# Designing an antibody Fv against an SHSP domain-containing protein

The target is an SHSP domain-containing protein from a Planctomycetota bacterium.

Target sequence: MHPLRRRTVVLVPIDFWERVNQLHREVNRLFDEALRAVRPALIFDTHIELIPPVDICVDEAFVTVVVALPGALPEDVDVALEGDDTLVVRGRIERPVWGRVVQQECRFGPFERHIRLPERVETANLSEAEMSEGLLVVRLRRKRL

Starting Fv, numbered sequentially along each chain: VH: EVQLVESGGGLVQPGGSLRLSCAASGFTFSDADIHWVRQAPGKGLEWVGLILVKYDYPIYDPKFQDRATISADNSKNTAYLQMNSLRAEDTAVYYCARSDDRGIAYWGQGTLVTVSS VL: DIQMTQSPSSLSASVGDRVTITCRASRDVSKYLNWYQQKPGKAPKVLIYYADKLEEGVPSRFSGSGSGTDYTLTISSLQPEDFATYYCLQTSGPRSTFGQGTKVEIK

In silico complex, binder last:
């Protein structure tokens, strides 16, 4: 694992697993809402996994991975390559204490994504990653096969 | 053996158009990056642009953005360069080339386009 | 975007001479710089890639060096077949750019 500099951080998919994780998150949300409607006092710490959304863009030199991580601190996020085709993004978004939660759609807590890249990338010259305005941007140089 | 063969050059009048073809063989065309590079007589190499064939996505030098179109046809293993509004300074040998981890490593023989009245 | 300035524009040298050609990029290209040889009427041929890696089949008298913005092609002992024009190419992104070329003439 190659940790980022303090002002920059991190993100994840496997195509199939991204869809499964999205569905899993949505099912858990609906279940949680149903339980709150019947017996609100029975709703506890629902550990719904945080699955950050990801875009992947390509240009002549780079595969660029963009991750939405609103509220993440750069020091709490790590980025690494598995081989030359998978970007691993892990970390944690801490929820501040603002009082009693009466409606919850924001996701906090630990996350880990394994993002299958659309092509192989160079591993010896790991490109920079940085975080700004709730987005992690990781530039990975293409192997140009 | 990697091969790239340009065709479609010749004499064109000012204000006209060219459409060049780059027939490719010896590699997986659908995963390739195909470049167009030109060279005016007695002048240096000038990068025109490329197509990321896998993504059907062309990228151009801004100098050519408004009048060039680079495309590919996977069924024919062929890339194309269309340029419009030709002028005398567009007279050049036009090369297509494939890049890999060594940069632009495989070149065609070039095809001459002459823009003259 | 990234401009490449190549020097000298031309040079004359004798067989056996050491020849040095430089390229300067307007921004850091992080060793994503290649060197090409072109003989009259022929397509360019890659000599050096990633600043200092010798292409297969290229004689060992050719070498490349540099980092950041400044790069050098060296021919340690010039041979008659090395009469050609030499180009650098940056591939750092977002778009590739050639230097203007250096013509090497044998005295």
């Amino acid at each position: 694992m190659h940790p980022l500099r303090r002002r920059t951080v991190v993100l994840v998919p496997i195509d199939f697993w991204e869809r499964v994780n999205q569905l899993h998150r949505e099912v858990n949300r609906l279940f949680d809402e149903a339980l709150r409607a019947v017996r609100p006092a029975l709703i506890f710490d629902t550990h719904i996994e945080l699955i950050p959304p990801v875009d992947i863009c390509v240009d002549e030199a780079f595969v660029t991975v963009v991750v939405a991580l609103p509220g993440a601190l750069p020091e709490d996020v790590d980025v690494a390559l598995e081989g030359d085709d998978t970007l691993v993004v892990r970390g944690r978004i801490e929820r501040p204490v603002w009082g009693r939660v009466v409606q919850q759609e924001c996701r906090f807590g630990p996350f880990e994504r394994h993002i299958r890249l659309p092509e192989r990338v160079e591993t010896a010259n790991l490109s920079e990653a940085e975080m700004s305005e709730g987005l992690l941007v990781v530039r990975l140089r293409r192997k140009r096969l | 053996e990697v091969q790239l063969v340009e065709s479609g050059g010749g004499l064109v009048q000012p204000g006209g158009s060219l459409r060049l073809s780059c027939a490719a063989s010896g590699f997986t065309f659908s995963d390739a990056d195909i470049h167009w590079v030109r060279q005016a007589p007695g002048k240096g190499l000038e990068w025109v642009g490329l197509i990321l064939v896998k993504y059907d996505y062309p990228i151009y030098d801004p100098k050519f953005q408004d009048r060039a179109t680079i495309s590919a046809d996977n069924s024919k293993n062929t890339a194309y360069l269309q340029m419009n509004s030709l002028r005398a300074e567009d007279t050049a040998v036009y090369y297509c080339a494939r890049s890999d981890d060594r940069g632009i490593a495989y070149w065609g023989q070039g095809t001459l386009v002459t823009v003259s009245s | 975007d990234i401009q490449m300035t190549q020097s000298p524009s031309s040079l004359s040298a004798s067989v056996g001479d050491r020849v040095t050609i430089t390229c300067r990029a307007s921004r850091d290209v992080s060793k994503y710089l290649n060197w090409y040889q072109q003989k009259p009427g022929k397509a360019p041929k890659v000599l050096i890639y990633y600043a200092d890696k010798l292409e297969e089949g290229v004689p060992s008298r050719f070498s490349g060096s540099g980092s950041g913005t400044d790069y050098t092609l060296t021919i340690s002992s010039l041979q008659p077949e090395d009469f050609a024009t030499y180009y650098c190419l940056q591939t750092s992104g977002p778009r590739s750019t050639f230097g203007q070329g250096t013509k090497v003439e044998i005295k």

All structures and effects on binding described here are computer predictions, not measurements.

## CDR-H1, CDR-H2 and the light-chain loops

What happens when VH p.Asp33Ile is paired with VL p.Arg95Glu?

In the starting design, our first baseline, VH Asp33 forms a salt bridge with target Arg142, and VL Arg95 grazes target Glu60. The variant ranks far lower and cannot be placed reliably on the target. Isoleucine cannot pair with arginine's charge, and the glutamate brings acid toward acid, so either mutation could be responsible.

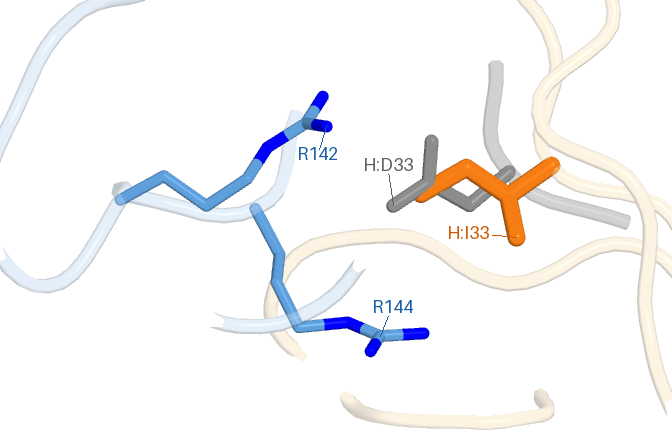
VH p.Asp33Ile beside target Arg142 and Arg144, with the old side chain in gray, the new one in orange and target residues in blue. Here and below, any dashes link polar atoms that lie close in one sampled model; the text counts only contacts that most of the models share.

How does the Fv respond to VH p.Leu50Glu, p.Tyr55Ile and p.Tyr57Leu, together with VL p.Tyr32Lys?

VH Leu50 rests against target Glu60. VH Tyr55 lies on target Val58 and Pro118 and hydrogen-bonds to Glu119, while VH Tyr57 only brushes Val58. VL Tyr32 leans on target Arg141 and hydrogen-bonds to it and to Glu122. This round ranks far lower, with no dependable binding geometry. Likely costs include the lost tyrosine contacts and like charges placed near Glu60 and Arg141.

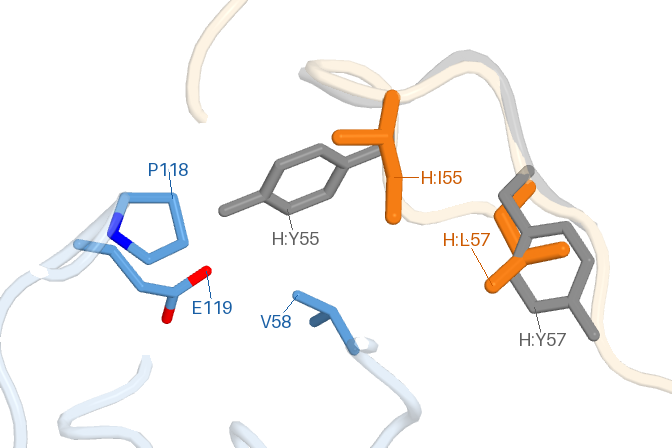
VH p.Tyr55Ile and p.Tyr57Leu near target Val58, Pro118 and Glu119, overlaid on the baseline pose.

What does VH p.Tyr55Asn do by itself?

The tyrosine covers target Val58 and Pro118 while hydrogen-bonding to Glu119. Replacing it is enough to make the design rank far lower and leave its position uncertain. Asparagine can form hydrogen bonds too, but it probably lacks the reach and the broad, flat surface that let tyrosine do both jobs.

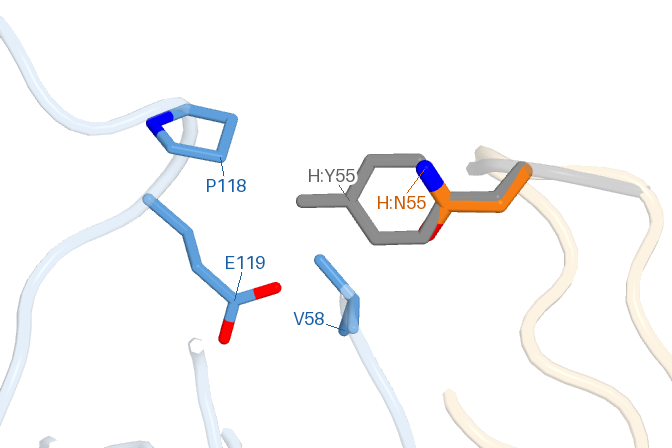
VH p.Tyr55Asn with target Val58, Pro118 and Glu119, overlaid on the baseline pose.

## CDR-H3, CDR-H2 and CDR-L3

What follows from VH p.Asp100Tyr and p.Asp101Thr in CDR-H3?

VH Asp100 lightly touches target Arg144 and Leu145, and VH Asp101 shares a backbone-to-backbone hydrogen bond with Arg144. The pair ranks far lower, and no convincing complex emerges. Threonine could in principle keep a backbone bond, so the cause may be a changed loop shape or the loss of negative charge beside the target's basic tail.

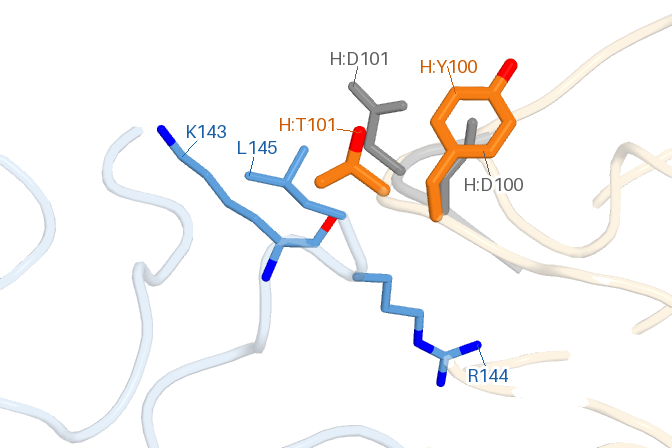
VH p.Asp100Tyr and p.Asp101Thr near target Lys143, Arg144 and Leu145, overlaid on the baseline pose.

Where does VH p.Tyr57Leu land when combined with VL p.Ser96Asp?

VH Tyr57 has only marginal contact with target Val58, whereas VL Ser96 hydrogen-bonds to target Glu60, including through its backbone. The result ranks higher, and both mutations enter the baseline. VH Leu57 still just brushes Val58, and VH Leu52 gains contact with target Arg142. VL Asp96 loses the serine's bonds and sits close to the like charge of Glu60. These contacts do not readily explain the gain, and neither mutation can be credited alone.

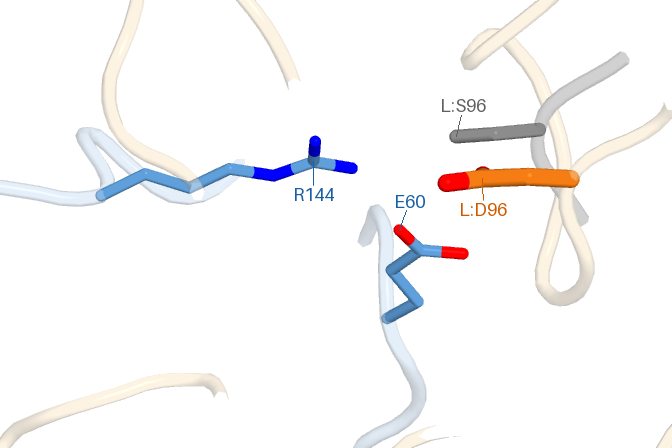
VL p.Ser96Asp with target Glu60 and Arg144.

## Around target Glu60, Glu119 and Arg141

What is the effect of VH p.His35Tyr, p.Leu52Arg and p.Asp100Trp, plus VL p.Ser92Tyr?

VH Leu52 nestles against target Asp59, Glu60 and Arg142. VH His35 and VH Asp100 skim target Glu60 and Arg144, respectively, and the backbone of VL Ser92 hydrogen-bonds to target Arg141. Together the mutations rank far lower, without a trustworthy pose. Every replacement is larger, so crowding is plausible, and the new arginine may also be repelled by Arg142.

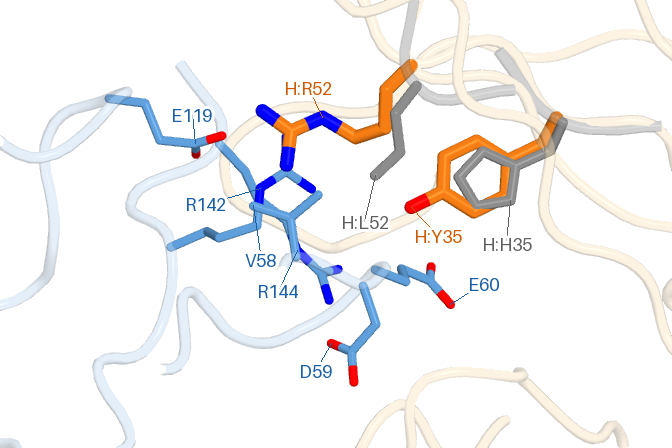
VH p.Leu52Arg and p.His35Tyr near target Asp59, Glu60, Glu119 and Arg142, overlaid on the baseline pose.

How do VH p.Tyr55Lys and VL p.Thr91Ile fare?

VH Tyr55 now lies against target Val58, Pro118 and Glu119, still hydrogen-bonding to the last. VL Thr91 makes faint contact with target Ala61 and Arg141. They rank far lower, and the Fv's placement becomes unclear. Lysine might pair with Glu119, but it cannot supply a ring. That fits the earlier results at VH position 55, although the VL mutation may contribute.

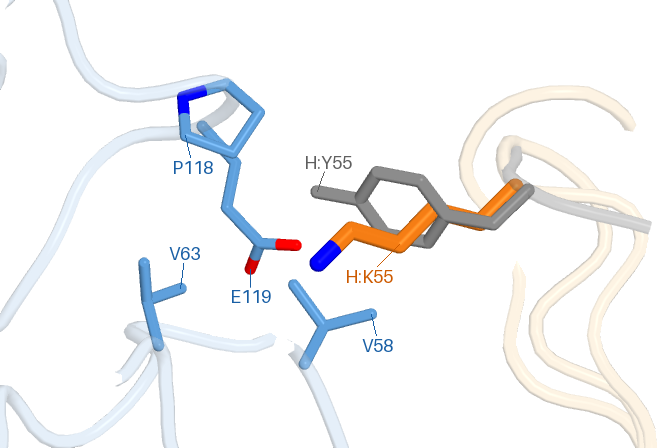
VH p.Tyr55Lys near target Val58, Pro118 and Glu119, overlaid on the baseline pose.

What comes of VH p.Leu57Ala with VL p.Thr91Gly, p.Arg95Pro and p.Asp96Pro?

VH Leu57 grazes target Val58, and VL Thr91 grazes target Ala61 and Arg141. VL Arg95 and VL Asp96 both sit near target Glu60. This set ranks far lower and yields no reliable complex. Proline restricts the backbone and removes its amide hydrogen, while glycine loosens it, so CDR-L3 may lose the shape that fits the target.

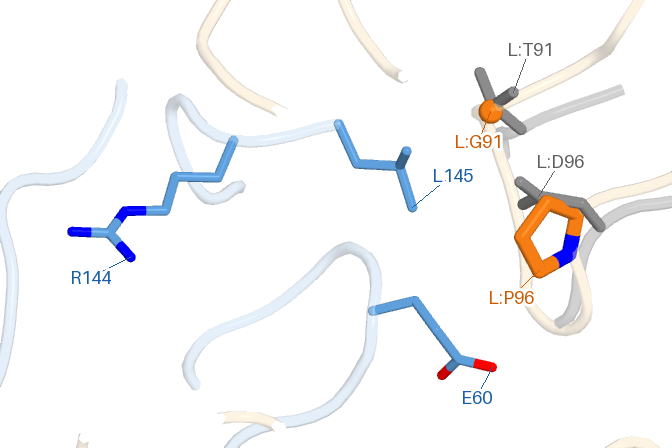
VL p.Thr91Gly and p.Asp96Pro with target Glu60, Arg144 and Leu145.

What about VH p.Leu57Tyr and p.Ser99Asp, alongside VL p.Thr91Asp and p.Pro94Ser?

VH Leu57 and VL Thr91 are only lightly engaged, and VH Ser99 has no lasting target contact. VL Pro94 presses against target Asp59. The variant ranks far lower, with its binding geometry unresolved. Removing the proline may loosen CDR-L3, or the added VH charge may disturb CDR-H3, but the round cannot separate these effects.

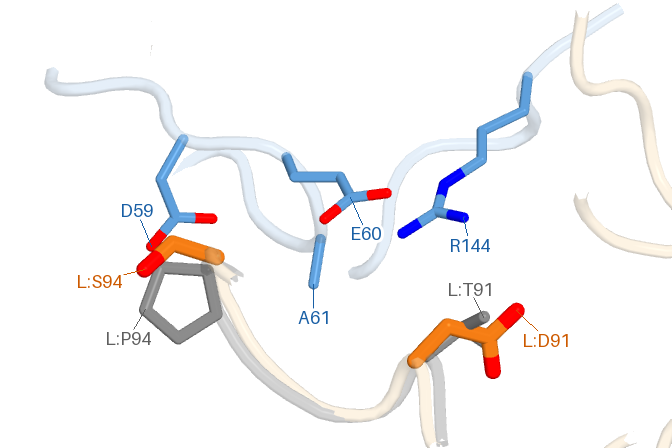
VL p.Pro94Ser and p.Thr91Asp near target Asp59, Glu60, Ala61 and Arg144, overlaid on the baseline pose.

How does the design take VH p.Leu50Phe and p.Lys54Tyr with VL p.Tyr32Phe and p.Ser92Thr?

VH Leu50 contacts target Glu60, and VH Lys54 hydrogen-bonds to the backbone of target Pro118. VL Tyr32 and the backbone of VL Ser92 both hydrogen-bond to target Arg141, which also rests against the tyrosine. Here the design ranks far lower and has no settled pose. Losing the lysine's amine and the tyrosine's hydroxyl could remove anchoring bonds, while a ring at VH position 50 may crowd Glu60.

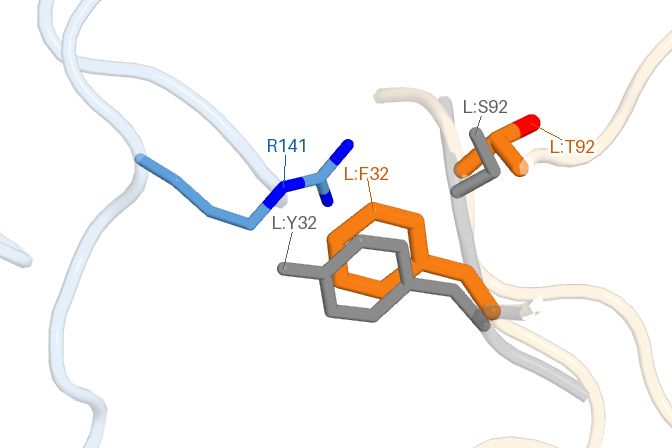
VL p.Tyr32Phe and p.Ser92Thr beside target Arg141, overlaid on the baseline pose.

## Along CDR-L3

What does VL p.Thr91Asp do alone?

The threonine only skims target Ala61 and Arg141. With aspartate in its place, the design ranks higher and becomes the baseline. VL Asp91 forms a salt bridge with target Arg144, which probably accounts for the improvement. The drop in round 9, which included this same mutation, therefore seems to stem from its companions or from the combination.

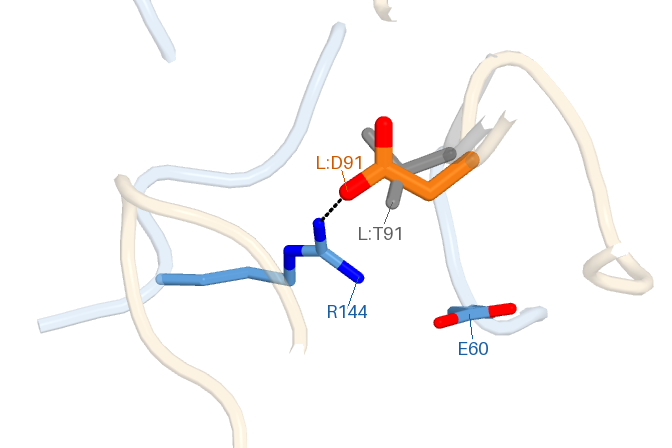
VL p.Thr91Asp with target Glu60 and Arg144.

What happens with VH p.Ile104Leu and VL p.Ser92Gly, p.Gly93Ile and p.Pro94Asn?

VH Ile104 makes no persistent target contact, and the backbone of VL Ser92 bonds to target Arg141. VL Gly93 brushes target Glu60, Ala61 and Phe62, and VL Pro94 sits against target Asp59. The combination ranks higher, so all four mutations are carried forward.

VL Gly92 keeps the Arg141 bond, which needs no side chain. VL Asn94 stays against Asp59 and adds a hydrogen bond to the Glu60 backbone. Glu60 also picks up a bond from the backbone of VL Arg95 and contact with VH Leu52 and VH Ile59. VL Ile93 remains peripheral, and VH Leu104 stays off the target. A closer fit around Glu60 is the likely benefit, though no single mutation is isolated.

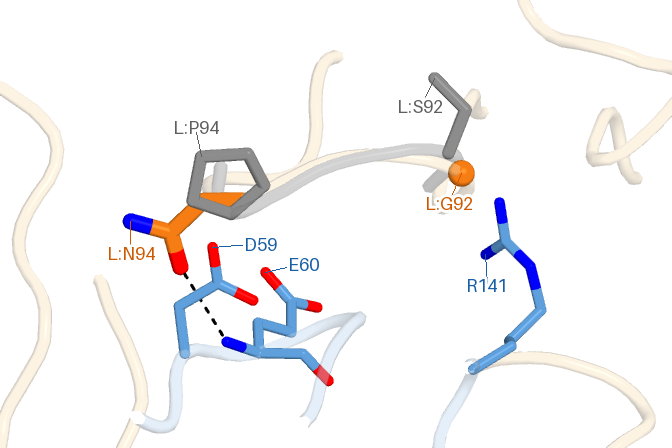
VL p.Ser92Gly and p.Pro94Asn with target Asp59, Glu60 and Arg141.

How do VL p.Asn94Tyr and p.Asp96His compare with the baseline?

VL Asn94 contacts target Asp59 and bonds to the backbone of target Glu60, while VL Asp96 lies near the Glu60 carboxylate. The pair ranks lower and is set aside. VL Tyr94 merely brushes Glu60, and VL His96 lightly touches Glu60 and target Arg144. VL Tyr32 gains a hydrogen bond to target Glu122. Losing the asparagine's contacts may outweigh both that bond and any relief of charge repulsion.

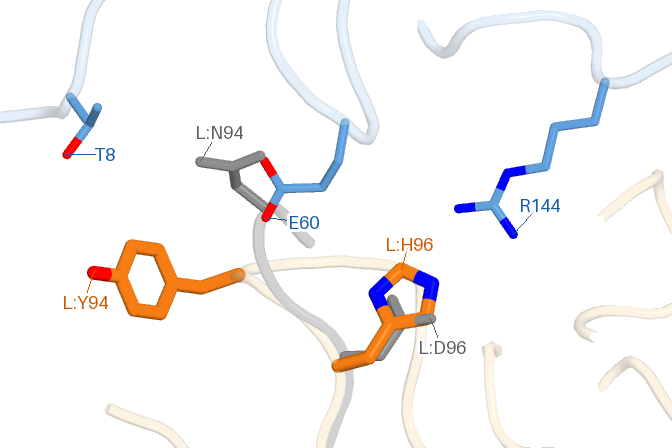
VL p.Asn94Tyr and p.Asp96His with target Thr8, Glu60 and Arg144, the baseline binder overlaid on the variant's pose.

## The heavy chain at target Arg144 and Glu60

What does lengthening a CDR-H3 side chain with VH p.Asp101Glu do?

In the current baseline, VH Asp101 has only slight contact with target Arg144. The variant ranks about level, so the aspartate stays. VH Glu101 makes a backbone-to-backbone hydrogen bond with Arg144, as aspartate did in the starting design. Either acid seems to serve here.

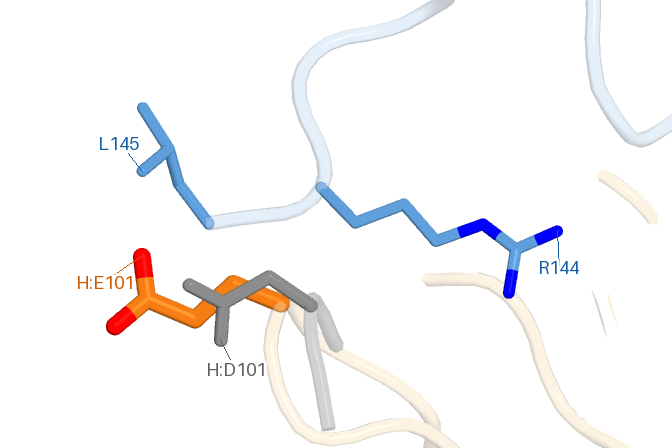
VH p.Asp101Glu beside target Arg144 and Leu145.

And what of VH p.Leu50Ile?

The leucine rests against target Glu60. The ranking is essentially unchanged, and the baseline keeps leucine. VH Ile50 makes the same contact, suggesting that an aliphatic side chain of this size fits with either branching pattern.

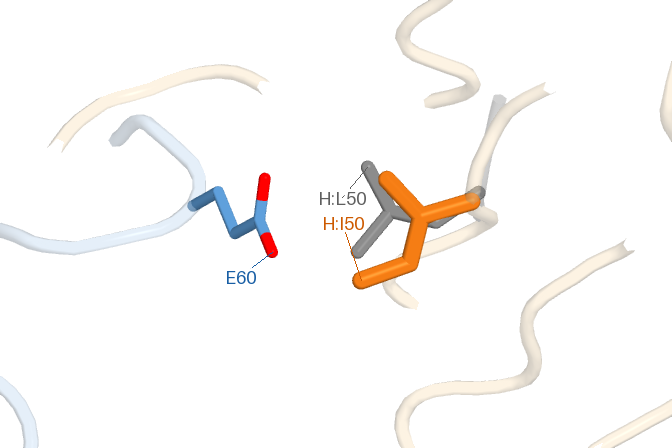
VH p.Leu50Ile beside target Glu60.

## The complete interface

The best design comes from round 12. It carries VH p.Tyr57Leu and p.Ile104Leu, with VL p.Thr91Asp, p.Ser92Gly, p.Gly93Ile, p.Pro94Asn and p.Ser96Asp. It ranks far higher than the start, and its interface is predicted with confidence.

Final Fv: VH: EVQLVESGGGLVQPGGSLRLSCAASGFTFSDADIHWVRQAPGKGLEWVGLILVKYDLPIYDPKFQDRATISADNSKNTAYLQMNSLRAEDTAVYYCARSDDRGLAYWGQGTLVTVSS VL: DIQMTQSPSSLSASVGDRVTITCRASRDVSKYLNWYQQKPGKAPKVLIYYADKLEEGVPSRFSGSGSGTDYTLTISSLQPEDFATYYCLQDGINRDTFGQGTKVEIK

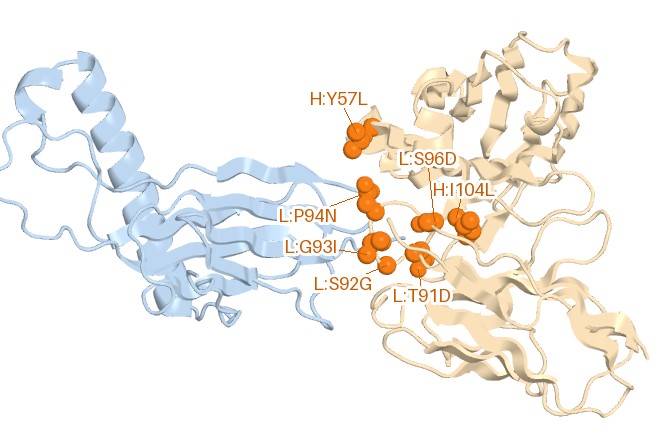
The whole final complex, with the target in pale blue, the binder in pale orange and side chains that differ from the start as orange spheres.

What does this target want from a binder?

The predictions favor acidic partners for its basic tail: VH Asp33 for target Arg142 and VL Asp91 for target Arg144, the latter supported by a single mutation. VL Tyr32 and the VL Gly92 backbone hold target Arg141, and VH Arg98 bonds to the backbone of target Leu145.

At target Val58, Pro118 and Glu119, they favor tyrosine at VH position 55, offering both a ring and a hydrogen bond, with VH Lys54 reaching the Pro118 backbone. Target Asp59 and Glu60 suit aliphatic side chains at VH positions 50, 52 and 59, along with hydrogen bonds from VL Asn94 and the VL Arg95 backbone. Leucine or isoleucine serves at VH position 50, and aspartate or glutamate at VH position 101.

The clearest thing to avoid is replacing VH Tyr55. Removing the heavy-chain aspartates, adding bulk around target Glu60 and putting prolines at VL positions 95 and 96 also look unfavorable, though these were tested only in combinations. Charge alone is an incomplete guide, since the best design keeps VL Asp96 right beside target Glu60.